# Substitutions in a minibinder against a Ferrovibrio cyclic nucleotide-binding domain-containing protein

The target was a cyclic nucleotide-binding domain-containing protein from Ferrovibrio.

Target sequence: MSEAHDQEFHFGRGATLMEQGAYGDFCYLILSGRVEVFRMEDDAKLRLAEMGEGGVVGEMALIDPAPRAASVVAIEPTVCRRINAVALDRALDAAPPLARYLLQTFIRNIRHAEGIAPPAPAMKFAIGDMMAATIQSEQSGMRILDRKVYAAGETIFRTGQPGYNVYLVQSGRVDLVREMPDGSQMRLRCVEPGEVFGELALLTGEPRRATAIASEATVCEHIAASHFNAILNGCPTIVKALMRIYAGRMMRIALPARDVAAGQRTD

Starting binder sequence: MKFEDLSEEDVRLVKFDAIHYVKFNGLKYKSLTLPEGGELPDRIVVLAESKDGKRSFDVILEKKDGLWTAEVKEERR

None of these binders was made or assayed, so all structures and binding effects are computed predictions.

## 1. H20Y and K23F

For the binder in complex with the target, H20Y with K23F was predicted to be an affinity-reducing change. In the binder's helix, His20 had rested against target Pro256, while Lys23 grazed target Ala113. The variant could not be placed reliably. The larger rings may have crowded the interface, but their effects were not separated. The starting design remained the parent sequence.

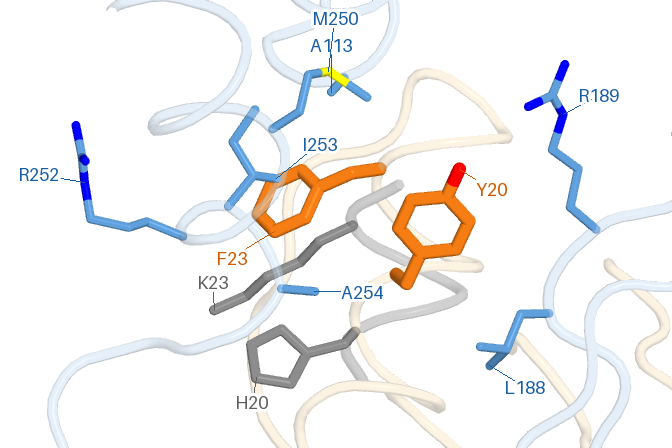
H20Y and K23F, with old side chains gray and new ones orange, near target residues in blue, including Ala113, Ile253 and Ala254. Only one of the repeated predictions is pictured each time, with dashes for its possible hydrogen bonds; only those that persist from model to model count as bonds in the text.

## 2. D17P and L67G

In the D17P, L67G variant, the modelled interaction was weakened. Binder Asp17 had formed salt bridges with target Arg178 and Arg258, and binder Leu67, on the fourth strand, had lain against target Gln185 and Arg187. No dependable complex emerged. Proline removed the charge and may have distorted the helix, while glycine may have loosened the strand. Neither was kept.

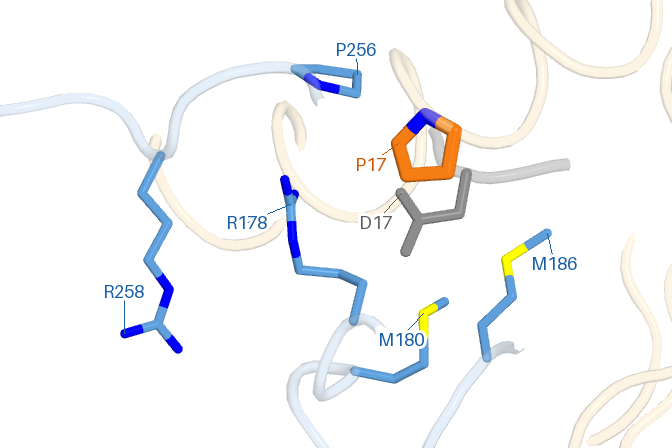
D17P near target Arg178, Met186 and Arg258.

## 3. L13Y and G26S

The L13Y, G26S variant was a worse predicted binder than the parent sequence and was dropped. Leu13 in the binder's helix had contacted target Pro181 and Arg258, and Gly26 in the following loop had skimmed target His112, Ala113 and Gly115. The variant's position was too uncertain for contacts to explain the loss.

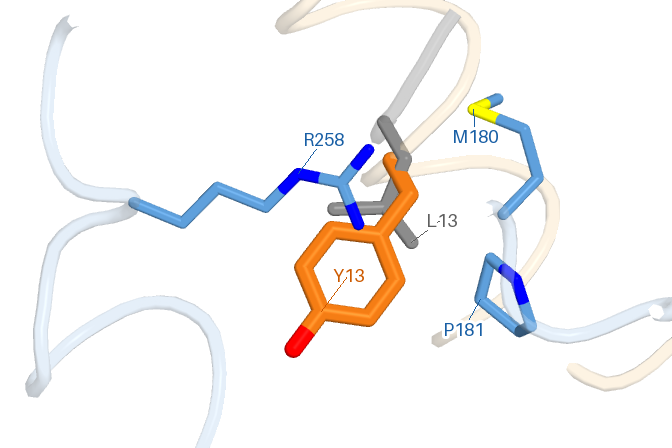
L13Y beside target Met180, Pro181 and Arg258.

## 4. D10T and Y21L

D10T with Y21L greatly improved predicted binding. In the binder's helix, Asp10 had only brushed target Pro181, whereas Thr10 packed against target Met180 and Asp182 and hydrogen-bonded to the latter's backbone. Removing a negative charge near Asp182 may also have helped. Binder position 21 touched the target lightly before and after.

Binder Glu9, Leu13 and Val14 gained contacts with target Pro181, Met180 and Met186, respectively. This packing apparently outweighed the loss of the salt bridges from binder Asp17 to target Arg258 and binder Lys63 to target Asp182. Both substitutions entered the parent sequence, their individual shares unknown.

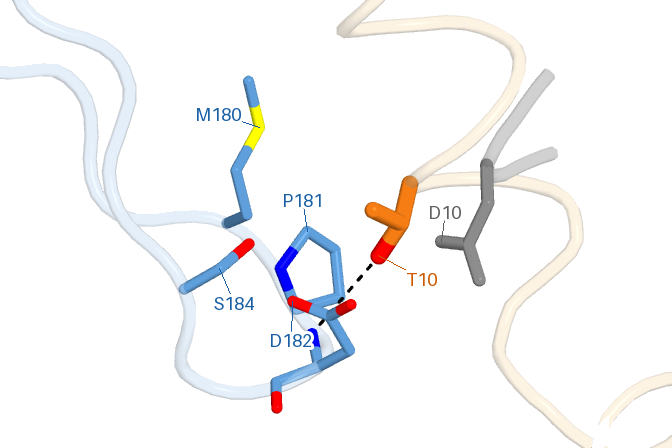
D10T beside target Met180, Pro181 and Asp182.

## 5. F24Y and N25E

Compared with the parent sequence, F24Y with N25E was predicted to enhance affinity. At the end of the binder's helix, Tyr24 lay against target Ile253 and Ala254 as phenylalanine had, and Glu25, like asparagine, scarcely reached target His112. These contacts did not explain the gain, though the helix may have settled differently: binder Asp17 and Leu21 now packed against target Leu188, while binder Leu67 lost target Arg187. Both substitutions were carried forward.

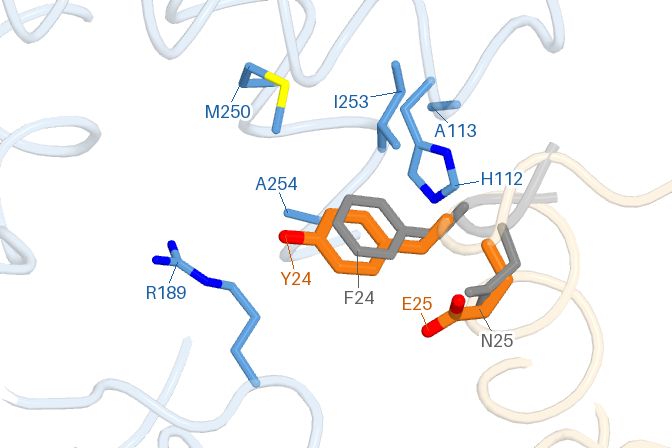
F24Y and N25E near target His112, Ile253 and Ala254.

## 6. V14A and Y29F

V14A with Y29F was computed to be a strongly affinity-reducing change and was discarded. Val14 in the binder's helix had packed against target Met186, but alanine only grazed target Met180. Binder Thr10 lost its hydrogen bond and Leu13 some packing, although Asp17 regained its bridge to target Arg258. Binder position 29, on the first strand, had no lasting contact in either form. Lost hydrophobic bulk at 14 seemed the likelier cause, but was not tested alone.

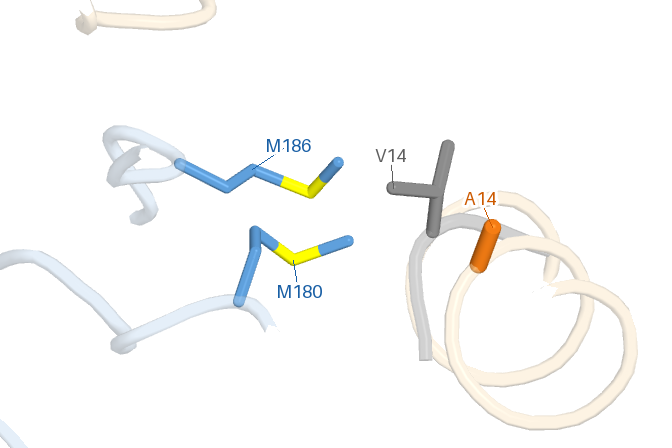
V14A beside target Met180 and Met186.

## 7. T10Q

In the T10Q variant, the predicted interaction was greatly weakened. Binder Gln10 touched target Pro181 but gave up threonine's packing against target Met180 and Asp182, along with the backbone hydrogen bond. A restored salt bridge from binder Lys63 to target Asp182 did not compensate. Glutamine was probably too long and flexible to replace a short, branched hydroxyl side chain at this target loop. Thr10 stayed.

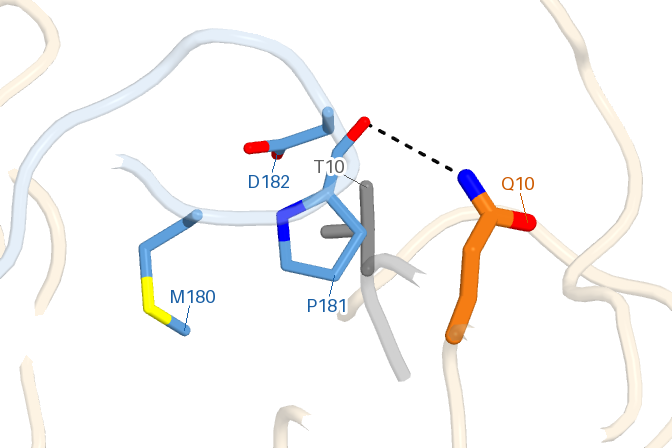
T10Q beside target Met180, Pro181 and Asp182.

## 8. L13S

The L13S variant was a better predicted binder than the parent sequence and replaced it. Binder Leu13 had contacted target Arg178, Met180, Pro181 and Arg258. Serine kept only Arg258 but added a hydrogen bond to it, and binder Val14 gained contact with target Met180. A small polar residue probably suited the arginine better and left room for the neighbouring valine.

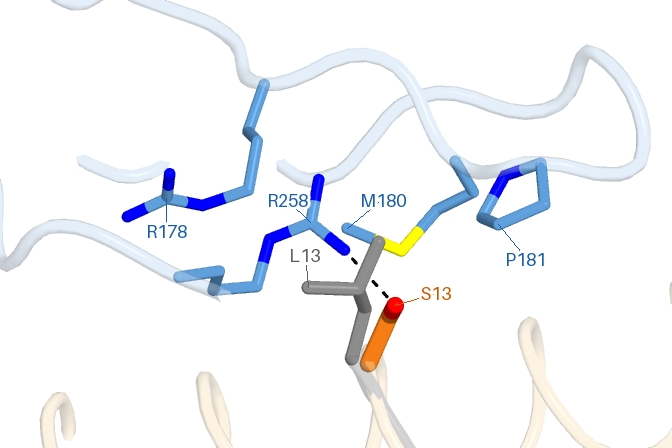
L13S among target Arg178, Met180, Pro181 and Arg258.

## 9. E9M and K23A

E9M with K23A severely impaired predicted binding, and neither was retained. In the binder's helix, Glu9 had rested on target Pro181, and Lys23 had made marginal contact with target Ala113. The variant had no reliable binding mode, leaving the cause unresolved.

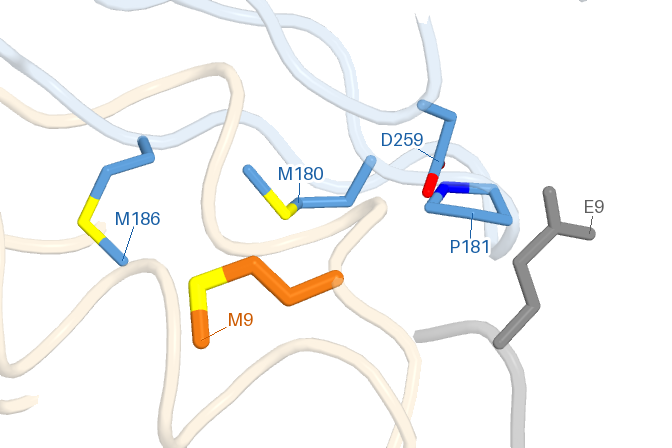
E9M, laid onto the parent sequence's pose, near target Met180, Pro181 and Asp259.

## 10. D17E

Compared with the parent sequence, D17E was predicted to roughly preserve affinity. Binder Asp17 had formed a salt bridge with target Arg178, and the longer glutamate reached target Arg258 as well. It also exchanged packing against target Leu188 for Met180, while binder Leu61 lost target Met186. The gains and losses may have cancelled. Asp17 was retained.

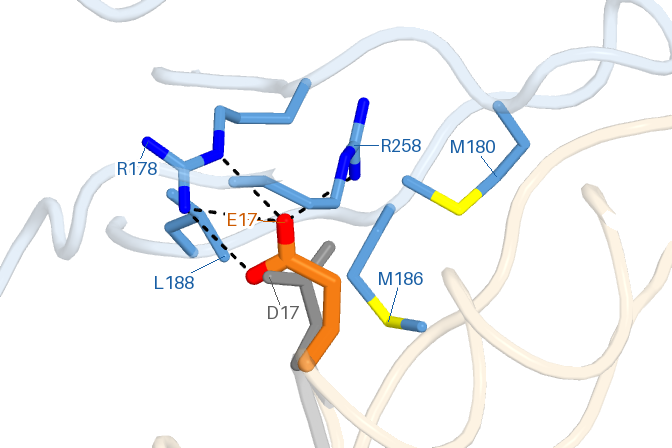
D17E near target Arg178, Met186, Leu188 and Arg258.

## 11. F16E and D65N

F16E with D65N was an approximately affinity-neutral change in the model and was not adopted. Phe16 in the binder's helix had covered target Pro256, Ala257 and Arg258, whereas glutamate only skimmed target Arg258, Asp259 and Val260. Binder loop position 65 made no persistent contact either way. The contacts did not explain why losing the ring cost so little.

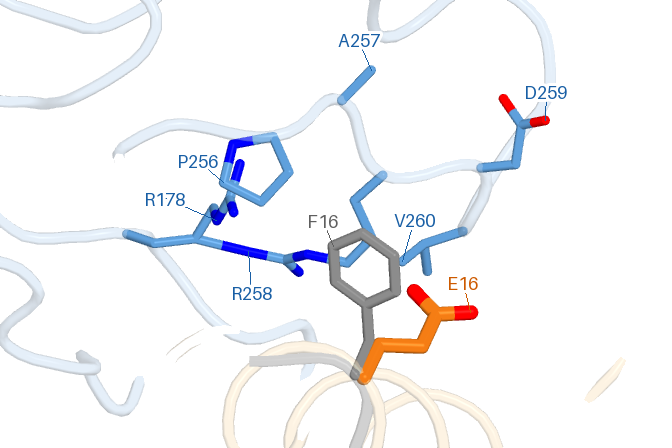
F16E beside the target stretch from Pro256 to Val260.

## 12. E9M and L61A

In the E9M, L61A variant, the computed interaction was sharply weakened, so the parent sequence stood. Binder Glu9 had contacted target Pro181, and Leu61, on the binder's third strand, had met target Met186. The variant could not be positioned with confidence. E9M had now appeared in two large losses, which cast suspicion on it, but shortening Leu61 could also have disturbed the interface or fold.

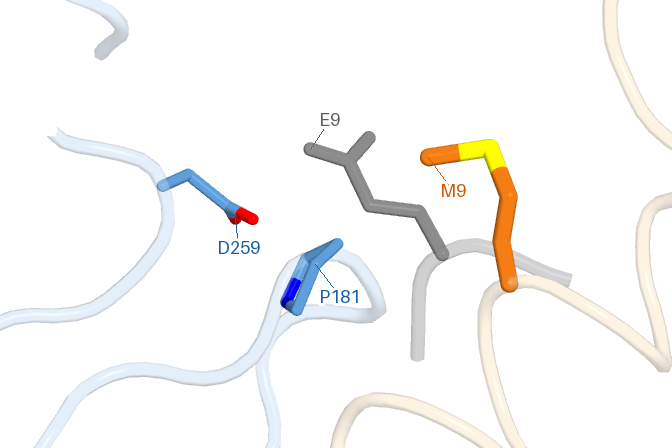
E9M, superimposed on the parent sequence's pose, near target Pro181 and Asp259.

## 13. F16E and V22L

The F16E, V22L variant was a far worse predicted binder than the parent sequence and was set aside. Binder Glu16 lost the ring's packing and sat near the like-charged target Asp259, while binder Ser13 and Leu61 also lost packing. Position 22 of the binder's helix had no stable target contact in either form. Since F16E had been tolerated alongside D65N, the larger Leu22 may have shifted the helix and made repulsion harder to escape.

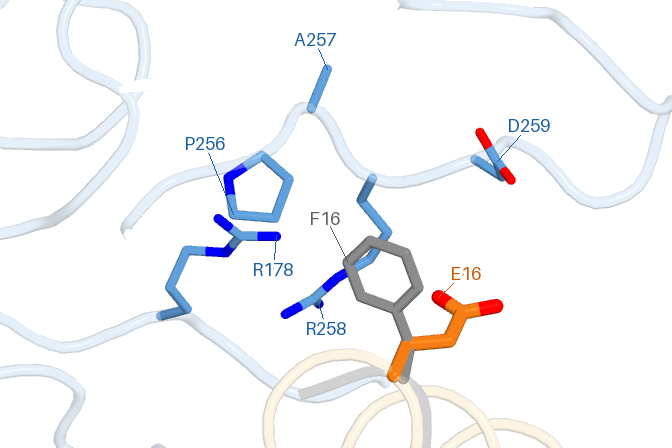
F16E near target Pro256, Arg258 and Asp259.

## 14. S7I and Y24L

S7I with Y24L greatly impaired modelled binding, and both were dropped. Ser7, early in the binder's helix, had held no steady contact, while binder Tyr24 had lain against target Ile253 and Ala254. Losing that aromatic surface was a plausible cause, but no trustworthy pose was obtained, and an effect of Ile7 could not be excluded.

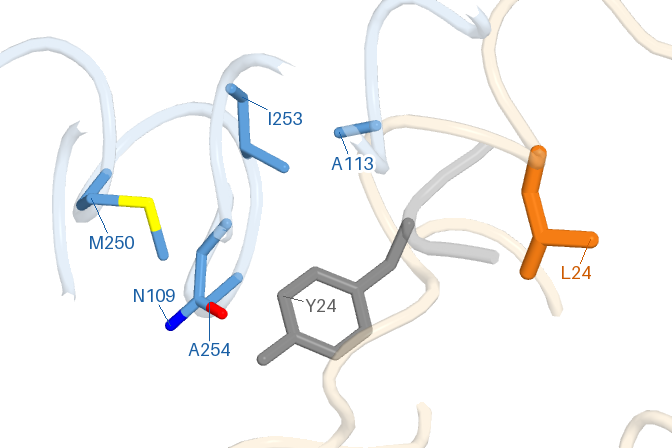
Y24L, laid onto the parent sequence's pose, near target Met250, Ile253 and Ala254.

## 15. S13Y and W68Y

Compared with the parent sequence, S13Y with W68Y was predicted to reduce affinity greatly. Binder Tyr13 packed against target Met180, Pro181 and Arg258 but lacked serine's hydrogen bond. On the binder's fourth strand, Tyr68 kept the backbone hydrogen bonds to target Gln185 and Arg187 and the contact with Met186, but lost tryptophan's packing against Gln185. Either substitution could have been responsible, and neither was kept.

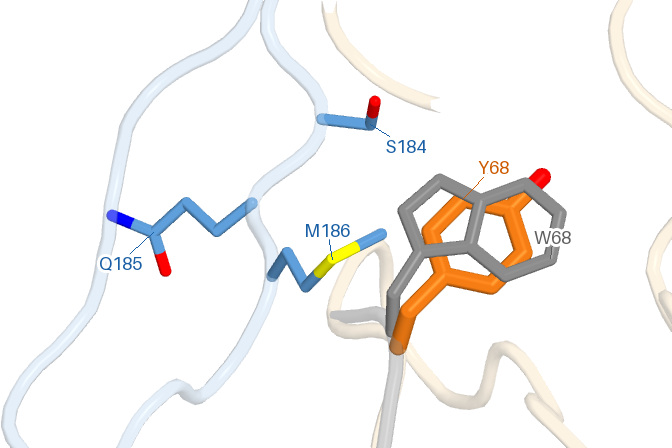
W68Y beside target Ser184, Gln185 and Met186.

## Final design and the target's preferences

The best design carried D10T, L13S, Y21L, F24Y and N25E. It had a confidently modelled interface and was predicted to bind far better than the starting design.

Final binder sequence: MKFEDLSEETVRSVKFDAIHLVKYEGLKYKSLTLPEGGELPDRIVVLAESKDGKRSFDVILEKKDGLWTAEVKEERR

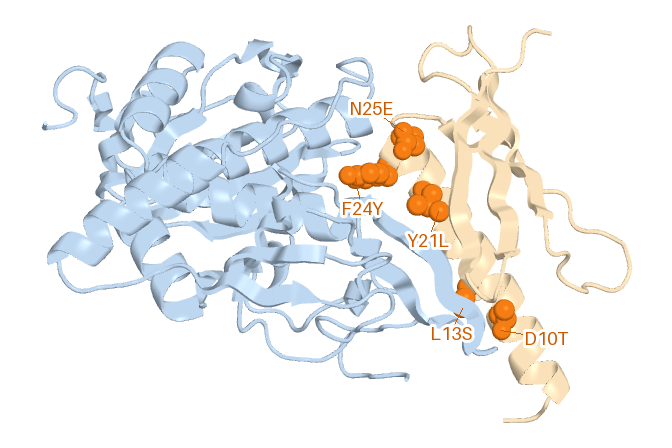
The final complex, with the target pale blue, the binder pale orange and side chains that differ from the start as orange spheres.

The predictions favored a binder whose helix and sheet surrounded target Met186 with hydrophobic side chains: Val14, Leu21, Leu61 and Trp68. Binder Gly66 and Trp68 also paired with the target strand's backbone at Gln185 and Arg187.

The clearest preferences, supported by single substitutions, were for short hydroxyl side chains: binder Thr10 against the backbone of target Asp182, and binder Ser13 against target Arg258. Either acidic residue served at binder position 17, opposite target Arg178. Paired substitutions more tentatively favored keeping binder Glu9 by target Pro181, binder His20 by target Pro256, and an aromatic ring at binder position 24 over target Ile253 and Ala254.

The predictions argued against glutamine at binder position 10. With less certainty, they disfavored methionine at 9, tyrosine at 13 or 68, proline at 17, alanine at 14 or 61, and a negative charge held close to target Asp259.